User: A valine on one strand of the target offers its backbone to the antibody's CDR-L3 for hydrogen bonding. The target is an HMA domain-containing protein from Linum, and the binder is an antibody Fv.

Target sequence: MTLQKRIVFKLHFNCEKSQSKALQIAAGTEGVNFVGLEGECKEYLVVVGDRVNPEKLTINLRKKLKMVELLSVDTEDSD

Starting Fv: VH: QVQLQQSDAELVKPGASVKISCKASGYTSPSLYIHWAKQKPEQGLEWIGYISLNSGSTKYNEKFKGKATLTADKSSSTAYMQLNSLTSEDSAVYFCKRLHPIHWGQGTTLTVSS VL: DIQMTQSPASLSVSVGETVTITCRASENIIRLLAWYQQKQGKSPQLLVYAASNLEDGVPSRFSGSGSGTQYSLKINSLQSEDFGSYYCQHFLTGSATFGGGTRLEIK

The two are predicted to dock like this:
């Protein structure tokens, strides 16, 4: 069993280009095992990984995207 | 739109166990997390823990380890909380809540009476 | 676990006044904080998320602020429907504990 972090962001500027860019940045981050979009408008970026720094990822997302907010960080066991 | 429907109020005797349900409807996300909270009459909210509906992964507030057990049925999008060895201190309203977006269930009142 | 200290525990105020409620976290919660309003007998309702984002439909007289370990909810020009209880909750490291609450009562 491996402990992983689940990190959730809200994408305030929510279009297909922003969604795609958010997924690219998150998927390219060291330690990330899963990325996805959730919510009725796909406004929530979900990132799961081990040893992922939530504050650093927030900074990197904000370099390329407008109005990204870190909403939660949780710890969970990997399957 | 996601809605959370909790099971009906319970009246139980000390020493018994009870299982409270929280059914998510309108759900479209495979990684929904359900949080649980306790509120005694005229008192504040206490966080109990959460469960992932997809994986069954849990986390508990240390105060509630041994008292509460969280489970889920992925196929019915339902989370459950079992409370064991009930005493009058367990009499409260219990809420479930999801995140992203934050949405609360209606609450389930538990009365433990001798 | 991260402890949330909310103050004041209660306030007795008049309609039209300005109220500030604070939450202090035992460690930096990096703005992972929500504020709720709860009317007697009802479920809590979200007011503010991520420290300063006002939920859709919440009156603009409500505002959230703060960073690090200290956060505030401000209510300008209090209305009669604003009486009730208020809670903060953090969302860091999976332990999502609440502040102790603030009961806002009519003077």
């Amino acid at each position: 069993m491996t402990l992983q972090k689940r990190i959730v962001f809200k994408l305030h500027f929510n279009c297909e280009k922003s969604q795609s860019k958010a997924l690219q940045i998150a998927a390219g981050t060291e330690g990330v095992n899963f990325v996805g979009l959730e919510g009725e408008c796909k406004e929530y970026l979900v990132v799961v990984g081990d040893r992922v720094n939530p504050e650093k990822l927030t900074i990197n997302l904000r370099k390329k995207l407008k109005m990204v907010e870190l909403l939660s960080v949780d710890t969970e066991d990997s399957d | 739109q996601v809605q959370l429907q909790q099971s009906d109020a319970e009246l139980v005797k000390p020493g018994a166990s009870v299982k409270i349900s929280c059914k998510a409807s309108g759900y479209t996300s495979p990684s929904l997390y359900i949080h649980w909270a306790k509120q005694k009459p005229e008192q504040g909210l206490e966080w109990i823990g959460y469960i992932s509906l997809n994986s069954g992964s849990t986390k508990y507030n240390e105060k509630f380890k041994g008292k509460a057990t969280l489970t889920a049925d992925k196929s019915s999008s339902t989370a459950y909380m079992q409370l064991n060895s009930l005493t009058s201190e367990d009499s409260a309203v219990y809420f479930c809540k999801r995140l992203h977006p934050i949405h609360w269930g209606q609450g389930t009142t538990l009365t433990v009476s001798s | 676990d991260i402890q949330m200290t909310q103050s004041p525990a209660s306030l007795s105020v008049s309609v039209g006044e300005t109220v500030t409620i604070t939450c202090r976290a035992s460690e930096n919660i990096i703005r992972l904080l929500a504020w709720y309003q709860q009317k007697q007998g009802k479920s809590p309702q979200l007011l503010v998320y991520a420290a300063s984002n006002l939920e859709d439909g919440v009156p603009s007289r409500f505002s959230g602020s703060g960073s690090g370990t200290q956060y505030s909810l401000k209510i300008n020009s209090l209305q009669s429907e604003d009486f009730g209880s208020y809670y903060c909750q953090h969302f860091l490291t999976g332990s999502a504990t609440f502040g102790g609450g603030t009961r806002l009562e009519i003077k």

How do the two meet?

Reply: That valine is Val73, in a strand running from Glu69 to Glu76. Numbering is sequential along each chain; binder residues carry VH or VL, and the rest are the target's. VL Phe91 and VL Thr93 pair with the Val73 backbone, VH His100 lies against Val8, Tyr44 and Leu71, and CDR-H1 reaches Arg6, Glu38 and Glu76. However plausible they look, all structures and binding effects here are computed, not measured.

User: Give me a call on VH Y33R: keep, cut, or indifferent?

Reply: Keep; predicted binding improves, and this becomes the current lead. In CDR-H1, VH Tyr33 rests against Arg6 and hydrogen-bonds to Glu76. Arginine forms salt bridges with Asp74 and Glu76. Matching that acidic pair probably outweighs both the like charge of nearby Arg6 and the loss of a hydrogen bond from VH Tyr50 to the Thr75 backbone.

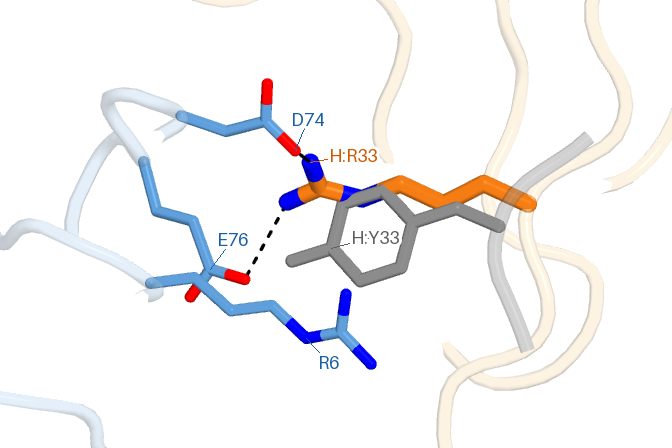
VH Y33R beside Arg6, Asp74 and Glu76, with the old side chain gray, the new one orange and the target's residues blue. The close-ups each come from a single predicted structure, whose polar contacts are dashed; only those that persist from model to model count as bonds in the text.

User: Is the VH S29T variant predicted to bind the target more tightly than the current lead?

Reply: No, modelled binding is essentially unchanged, so serine stays. Both side chains at this CDR-H1 position touch Glu38 and hydrogen-bond to it. The shared hydroxyl seems to do the work, and threonine's extra methyl finds no new partner.

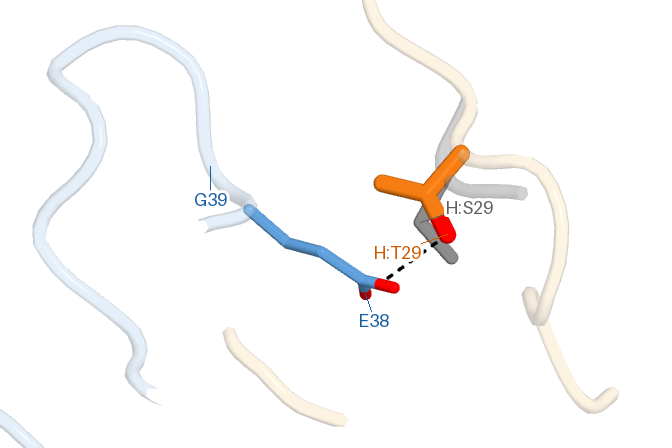
VH S29T near Glu38 and Gly39.

User: Could VL L32I/G94L cost the binder some of its grip?

Reply: Yes, the predicted grip loosens, and neither replacement is kept. In CDR-L1, isoleucine covers the same stretch as leucine, Leu70 through Val73. In CDR-L3, VL Gly94 has a backbone hydrogen bond to Asp74, whereas leucine only grazes Asp74 and Thr75. VL Tyr49 gains contact with Lys10. The loop may need glycine's flexibility, but the two replacements come together, so neither can be singled out.

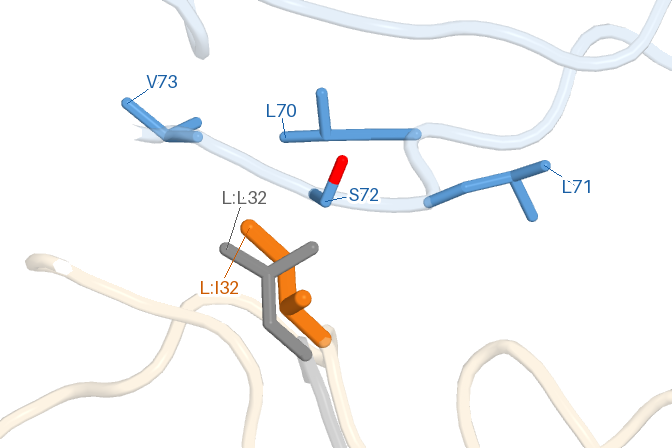
VL L32I against Leu70, Leu71, Ser72 and Val73.

User: Does VL Y49F reduce the binder's predicted affinity?

Reply: No, it leaves the computed affinity about as it is, and the current lead stands. VL Tyr49, a framework residue just before CDR-L2, hydrogen-bonds to Lys10 and leans on Leu71. Phenylalanine gives up the hydrogen bond but lies against both residues, which suggests that the ring matters more than the hydroxyl.

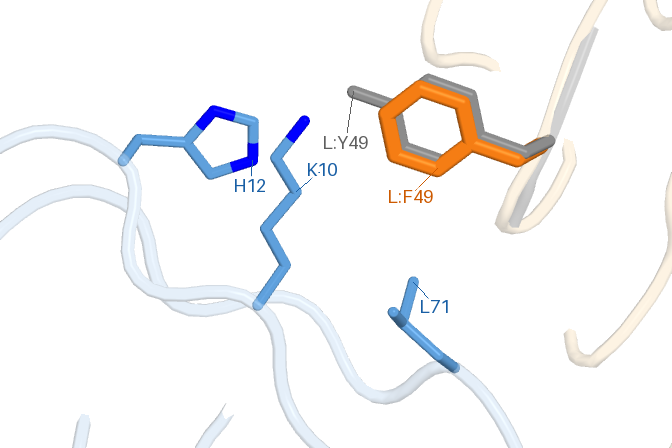
VL Y49F among Lys10, His12 and Leu71.

User: What is the call on VL L32A: keep, cut, or indifferent?

Reply: Keep; binding is predicted to improve, making this the current lead. Leucine presses against Leu70, Leu71, Ser72 and Val73, while alanine just brushes Leu70 and Leu71. Meanwhile VL Gly94 trades its hydrogen bond to Asp74 for a backbone pairing with Val73. A smaller side chain may let CDR-L3 settle better against the strand, even though direct contact is lost.

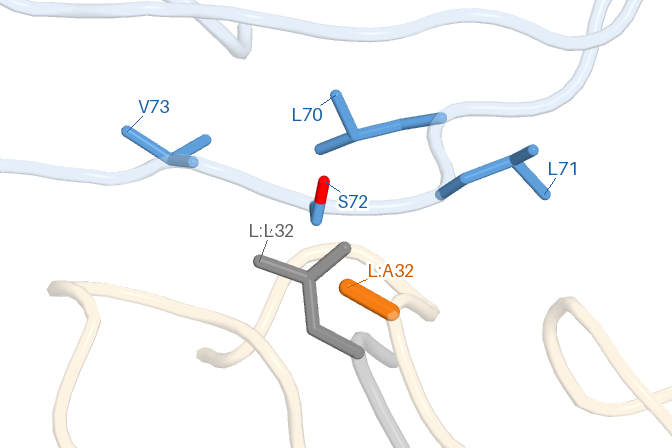
VL L32A facing Leu70, Leu71, Ser72 and Val73.

User: With VL Ala32 in place, is the VL Y49F variant expected to bind more tightly than the current lead?

Reply: No, predicted binding is again essentially unchanged, and tyrosine stays. Phenylalanine loses the Lys10 hydrogen bond and the Leu71 contact, lying against Lys10 and His12 instead. Either ring appears to serve on this patch.

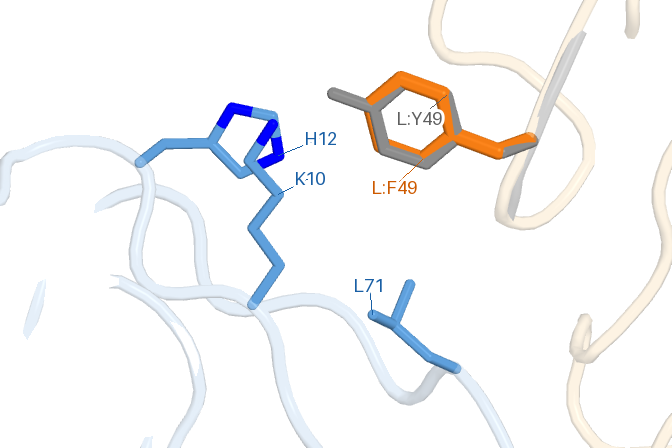
VL Y49F beside Lys10, His12 and Leu71.

User: Could VL Y49H weaken the binder's hold?

Reply: Yes, the modelled hold loosens sharply, so it is dropped. Histidine hydrogen-bonds to Glu69 but gives up tyrosine's contacts with Lys10 and Leu71. Its smaller, more polar ring is probably a poor cover for leucine and the hydrocarbon stem of lysine.

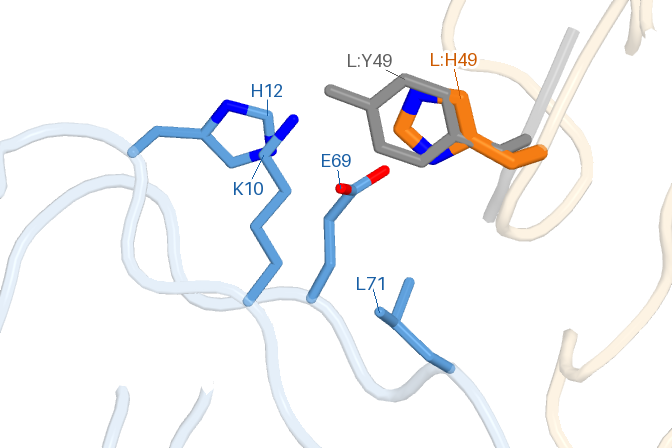
VL Y49H with Lys10, His12, Glu69 and Leu71.

User: Does VL I30L/N53R lower the predicted affinity?

Reply: No, it raises the predicted affinity, and both replacements enter the current lead. In CDR-L1, leucine keeps isoleucine's contacts with Glu55 and Leu70 and adds Pro54. In CDR-L2, asparagine touches only Glu69, while the longer arginine also reaches His12 and Met67, with no salt bridge modelled. Broader coverage is a plausible reason, though the credit cannot be divided between them.

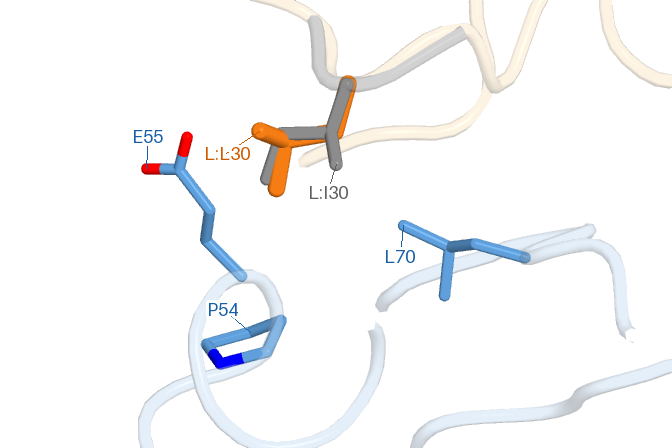
VL I30L next to Pro54, Glu55 and Leu70.

User: Keep, cut, or indifferent on VH L99F?

Reply: Cut; predicted binding worsens. VH Leu99, in CDR-H3, has no lasting contact with the target. Phenylalanine reaches Leu71 and Ser72, but its neighbour VH His100 loses its hydrogen bond to Ser72. The bulky ring may disturb an interaction worth more than the contact it adds.

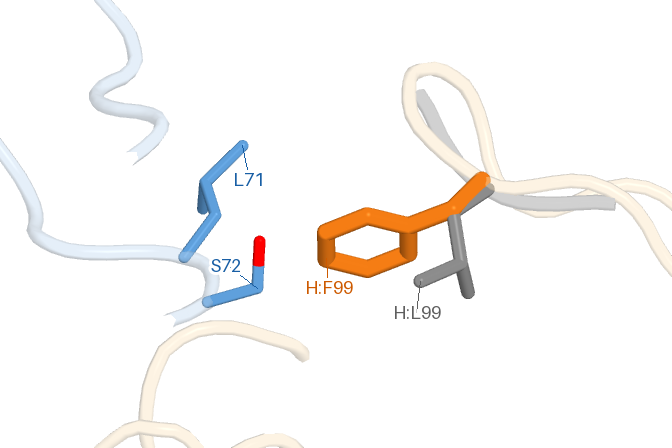
VH L99F near Leu71 and Ser72.

User: Is the VL A32L/T93S variant modelled to bind more tightly than the current lead?

Reply: No; predicted binding is much weaker, and both are discarded. Leucine restores the broad contact from Leu70 to Val73 that alanine lacks, but VL Leu30 loses touch with Leu70. In CDR-L3, serine keeps threonine's backbone pairing with Val73. Renewed crowding at VL position 32 would fit the earlier gain from alanine, but the serine may contribute too.

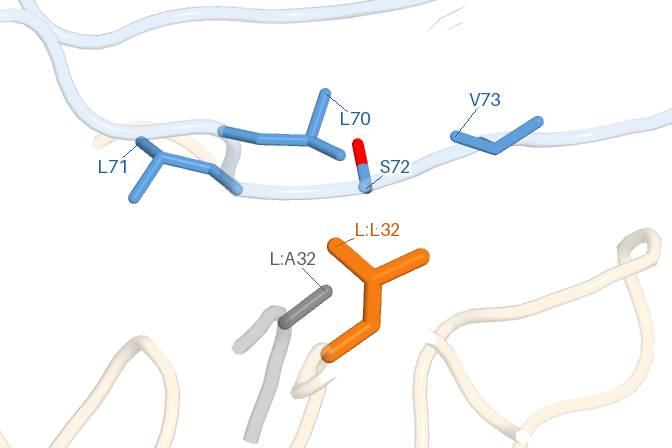
VL A32L alongside Leu70, Leu71, Ser72 and Val73.

User: Could VL Y49A cost the binder some grip?

Reply: Yes, the computed grip loosens, so tyrosine remains. Here it hydrogen-bonds to Lys10 and covers Lys10, His12 and Leu71. Alanine keeps none of that, and VL Arg53 ends up near the like charge of Lys10. Together, the replacements at this position point to a need for a large, mostly nonpolar ring, although the contacts do not explain why histidine's penalty is the steeper one.

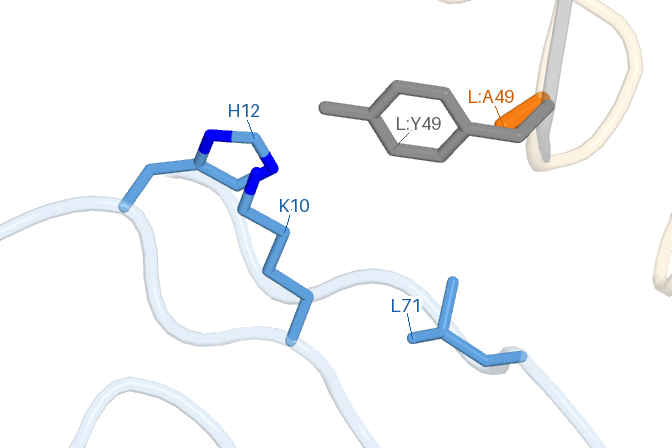
VL Y49A opposite Lys10, His12 and Leu71.

User: Does VL T93V reduce the expected affinity?

Reply: Yes, the predicted affinity falls, and threonine stays. Valine is similar in shape and keeps the backbone pairing with Val73. Farther off, VH Ser29 stops nestling against Glu38 and VL Tyr49 leaves Leu71. Threonine's hydroxyl may help set the loop's shape, but the local contacts do not account for the decline.

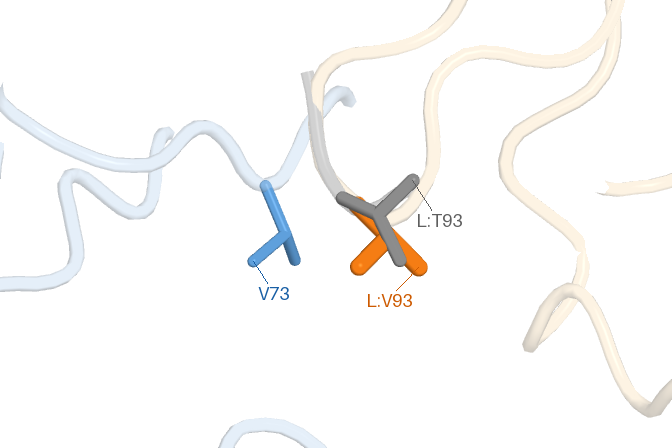
VL T93V beside Val73.

User: Give me a call on VL F91P: keep, cut, or indifferent?

Reply: Cut; predicted binding worsens greatly. VL Phe91 lies against Ser72 and pairs its backbone with Val73. Proline loses both and only skims Leu71. Elsewhere, VH Lys59 gains a hydrogen bond to the Thr75 backbone and VL Leu92 meets Asp74, while VH Ser29 and VH Arg33 lose close contact with Glu38 and Asp74, respectively. Proline removes the aromatic ring and constrains the backbone, probably spoiling the fit of CDR-L3 along the strand.

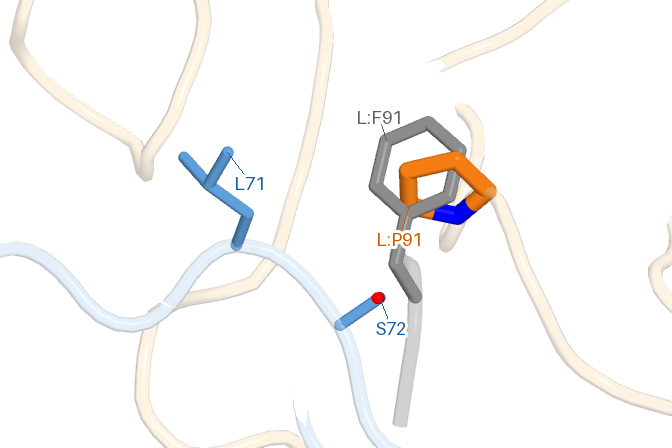
VL F91P near Leu71 and Ser72.

User: Is the VH R33K variant predicted to bind more tightly than the current lead?

Reply: No, computed binding is essentially unchanged, so arginine stays. Lysine makes the same salt bridges to Asp74 and Glu76 and is likewise close to Arg6. What counts here seems to be a positive charge on a long side chain.

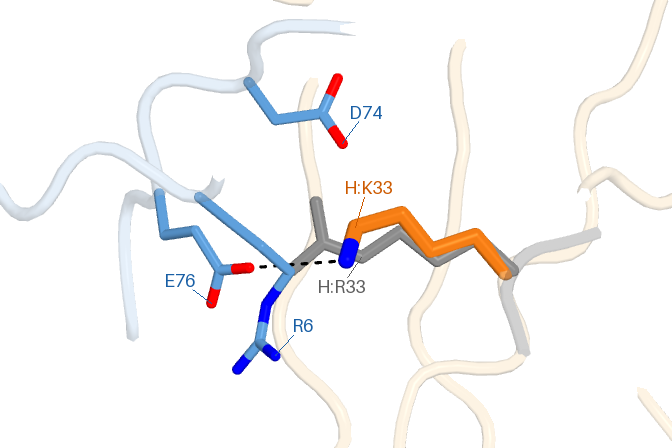
VH R33K with Arg6, Asp74 and Glu76.

User: Could VL L92Y loosen the binder's grip?

Reply: No, the predicted grip tightens, and this design becomes the current lead. Both leucine and tyrosine at this CDR-L3 position rest on Val73, and the only other change is that VH Arg33 fits less snugly against Asp74. The broad ring may cover the valine better, but the contacts alone do not explain the gain.

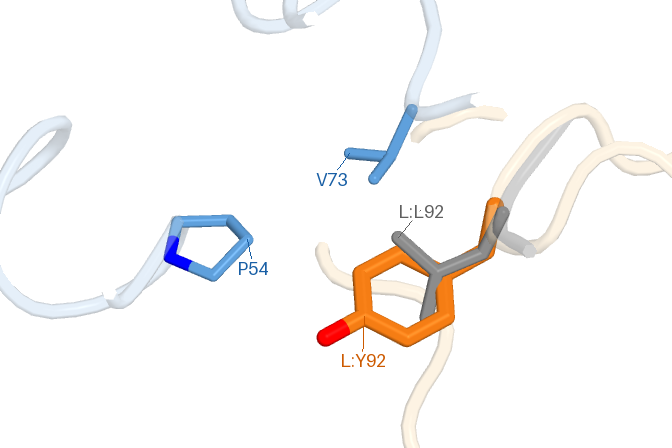
VL L92Y near Pro54 and Val73.

User: Does VH Y50N lower the binder's predicted affinity?

Reply: No, it leaves the modelled affinity about level, and it is not adopted. In CDR-H2, tyrosine lies against Asp74, which asparagine hardly reaches. VH Arg33 loses its Asp74 salt bridge but also escapes Arg6, and VL Gly94 loses its pairing with Val73. VH Lys59 gains contact with Thr75, and VL Arg53 with Met67. These shifts may roughly cancel.

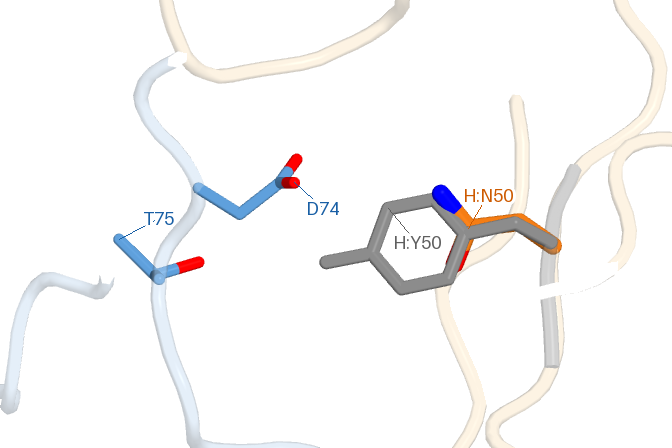
VH Y50N beside Asp74 and Thr75.

User: Which design comes out best overall?

Reply: The one carrying VH Y33R and VL I30L/L32A/N53R/L92Y. It is predicted to bind far better than the starting Fv, with a confidently modelled interface.

Final Fv: VH: QVQLQQSDAELVKPGASVKISCKASGYTSPSLRIHWAKQKPEQGLEWIGYISLNSGSTKYNEKFKGKATLTADKSSSTAYMQLNSLTSEDSAVYFCKRLHPIHWGQGTTLTVSS VL: DIQMTQSPASLSVSVGETVTITCRASENILRALAWYQQKQGKSPQLLVYAASRLEDGVPSRFSGSGSGTQYSLKINSLQSEDFGSYYCQHFYTGSATFGGGTRLEIK

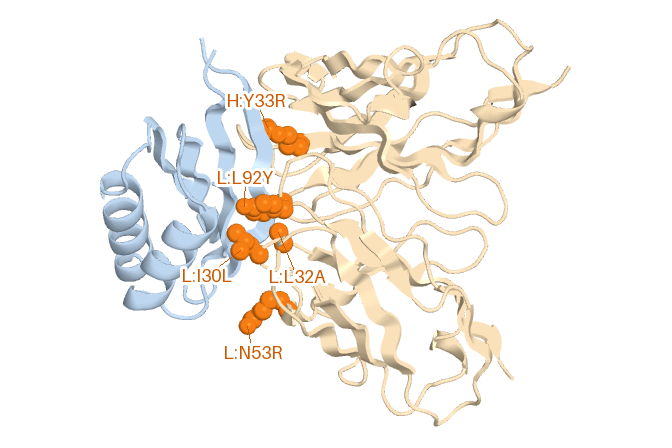
The whole final complex, with the target pale blue, the binder pale orange and the side chains that differ from the start as orange spheres.

User: What does this target want from a binder?

Reply: The predictions favor a CDR-L3 that pairs with the Val73 backbone through VL Phe91, VL Thr93 and VL Gly94, with VL Tyr92 over the valine and a small residue at VL position 32. They favor arginine or lysine at VH position 33 for Asp74 and Glu76, and tyrosine or phenylalanine at VL position 49 for the patch of Lys10, His12 and Leu71. VL Leu30 and VL Arg53, favored as a pair, extend the edges toward Pro54 and His12. VH His100 holds Val8, Tyr44, Leu71 and Ser72, while serine or threonine at VH position 29 serves Glu38.

They argue against proline at VL position 91, valine at VL position 93, histidine or alanine at VL position 49, and phenylalanine at VH position 99. Extra contact along the strand from Leu70 to Val73 is not a gain in itself: bulk there appears costly when it disturbs the neighbouring hydrogen bonds.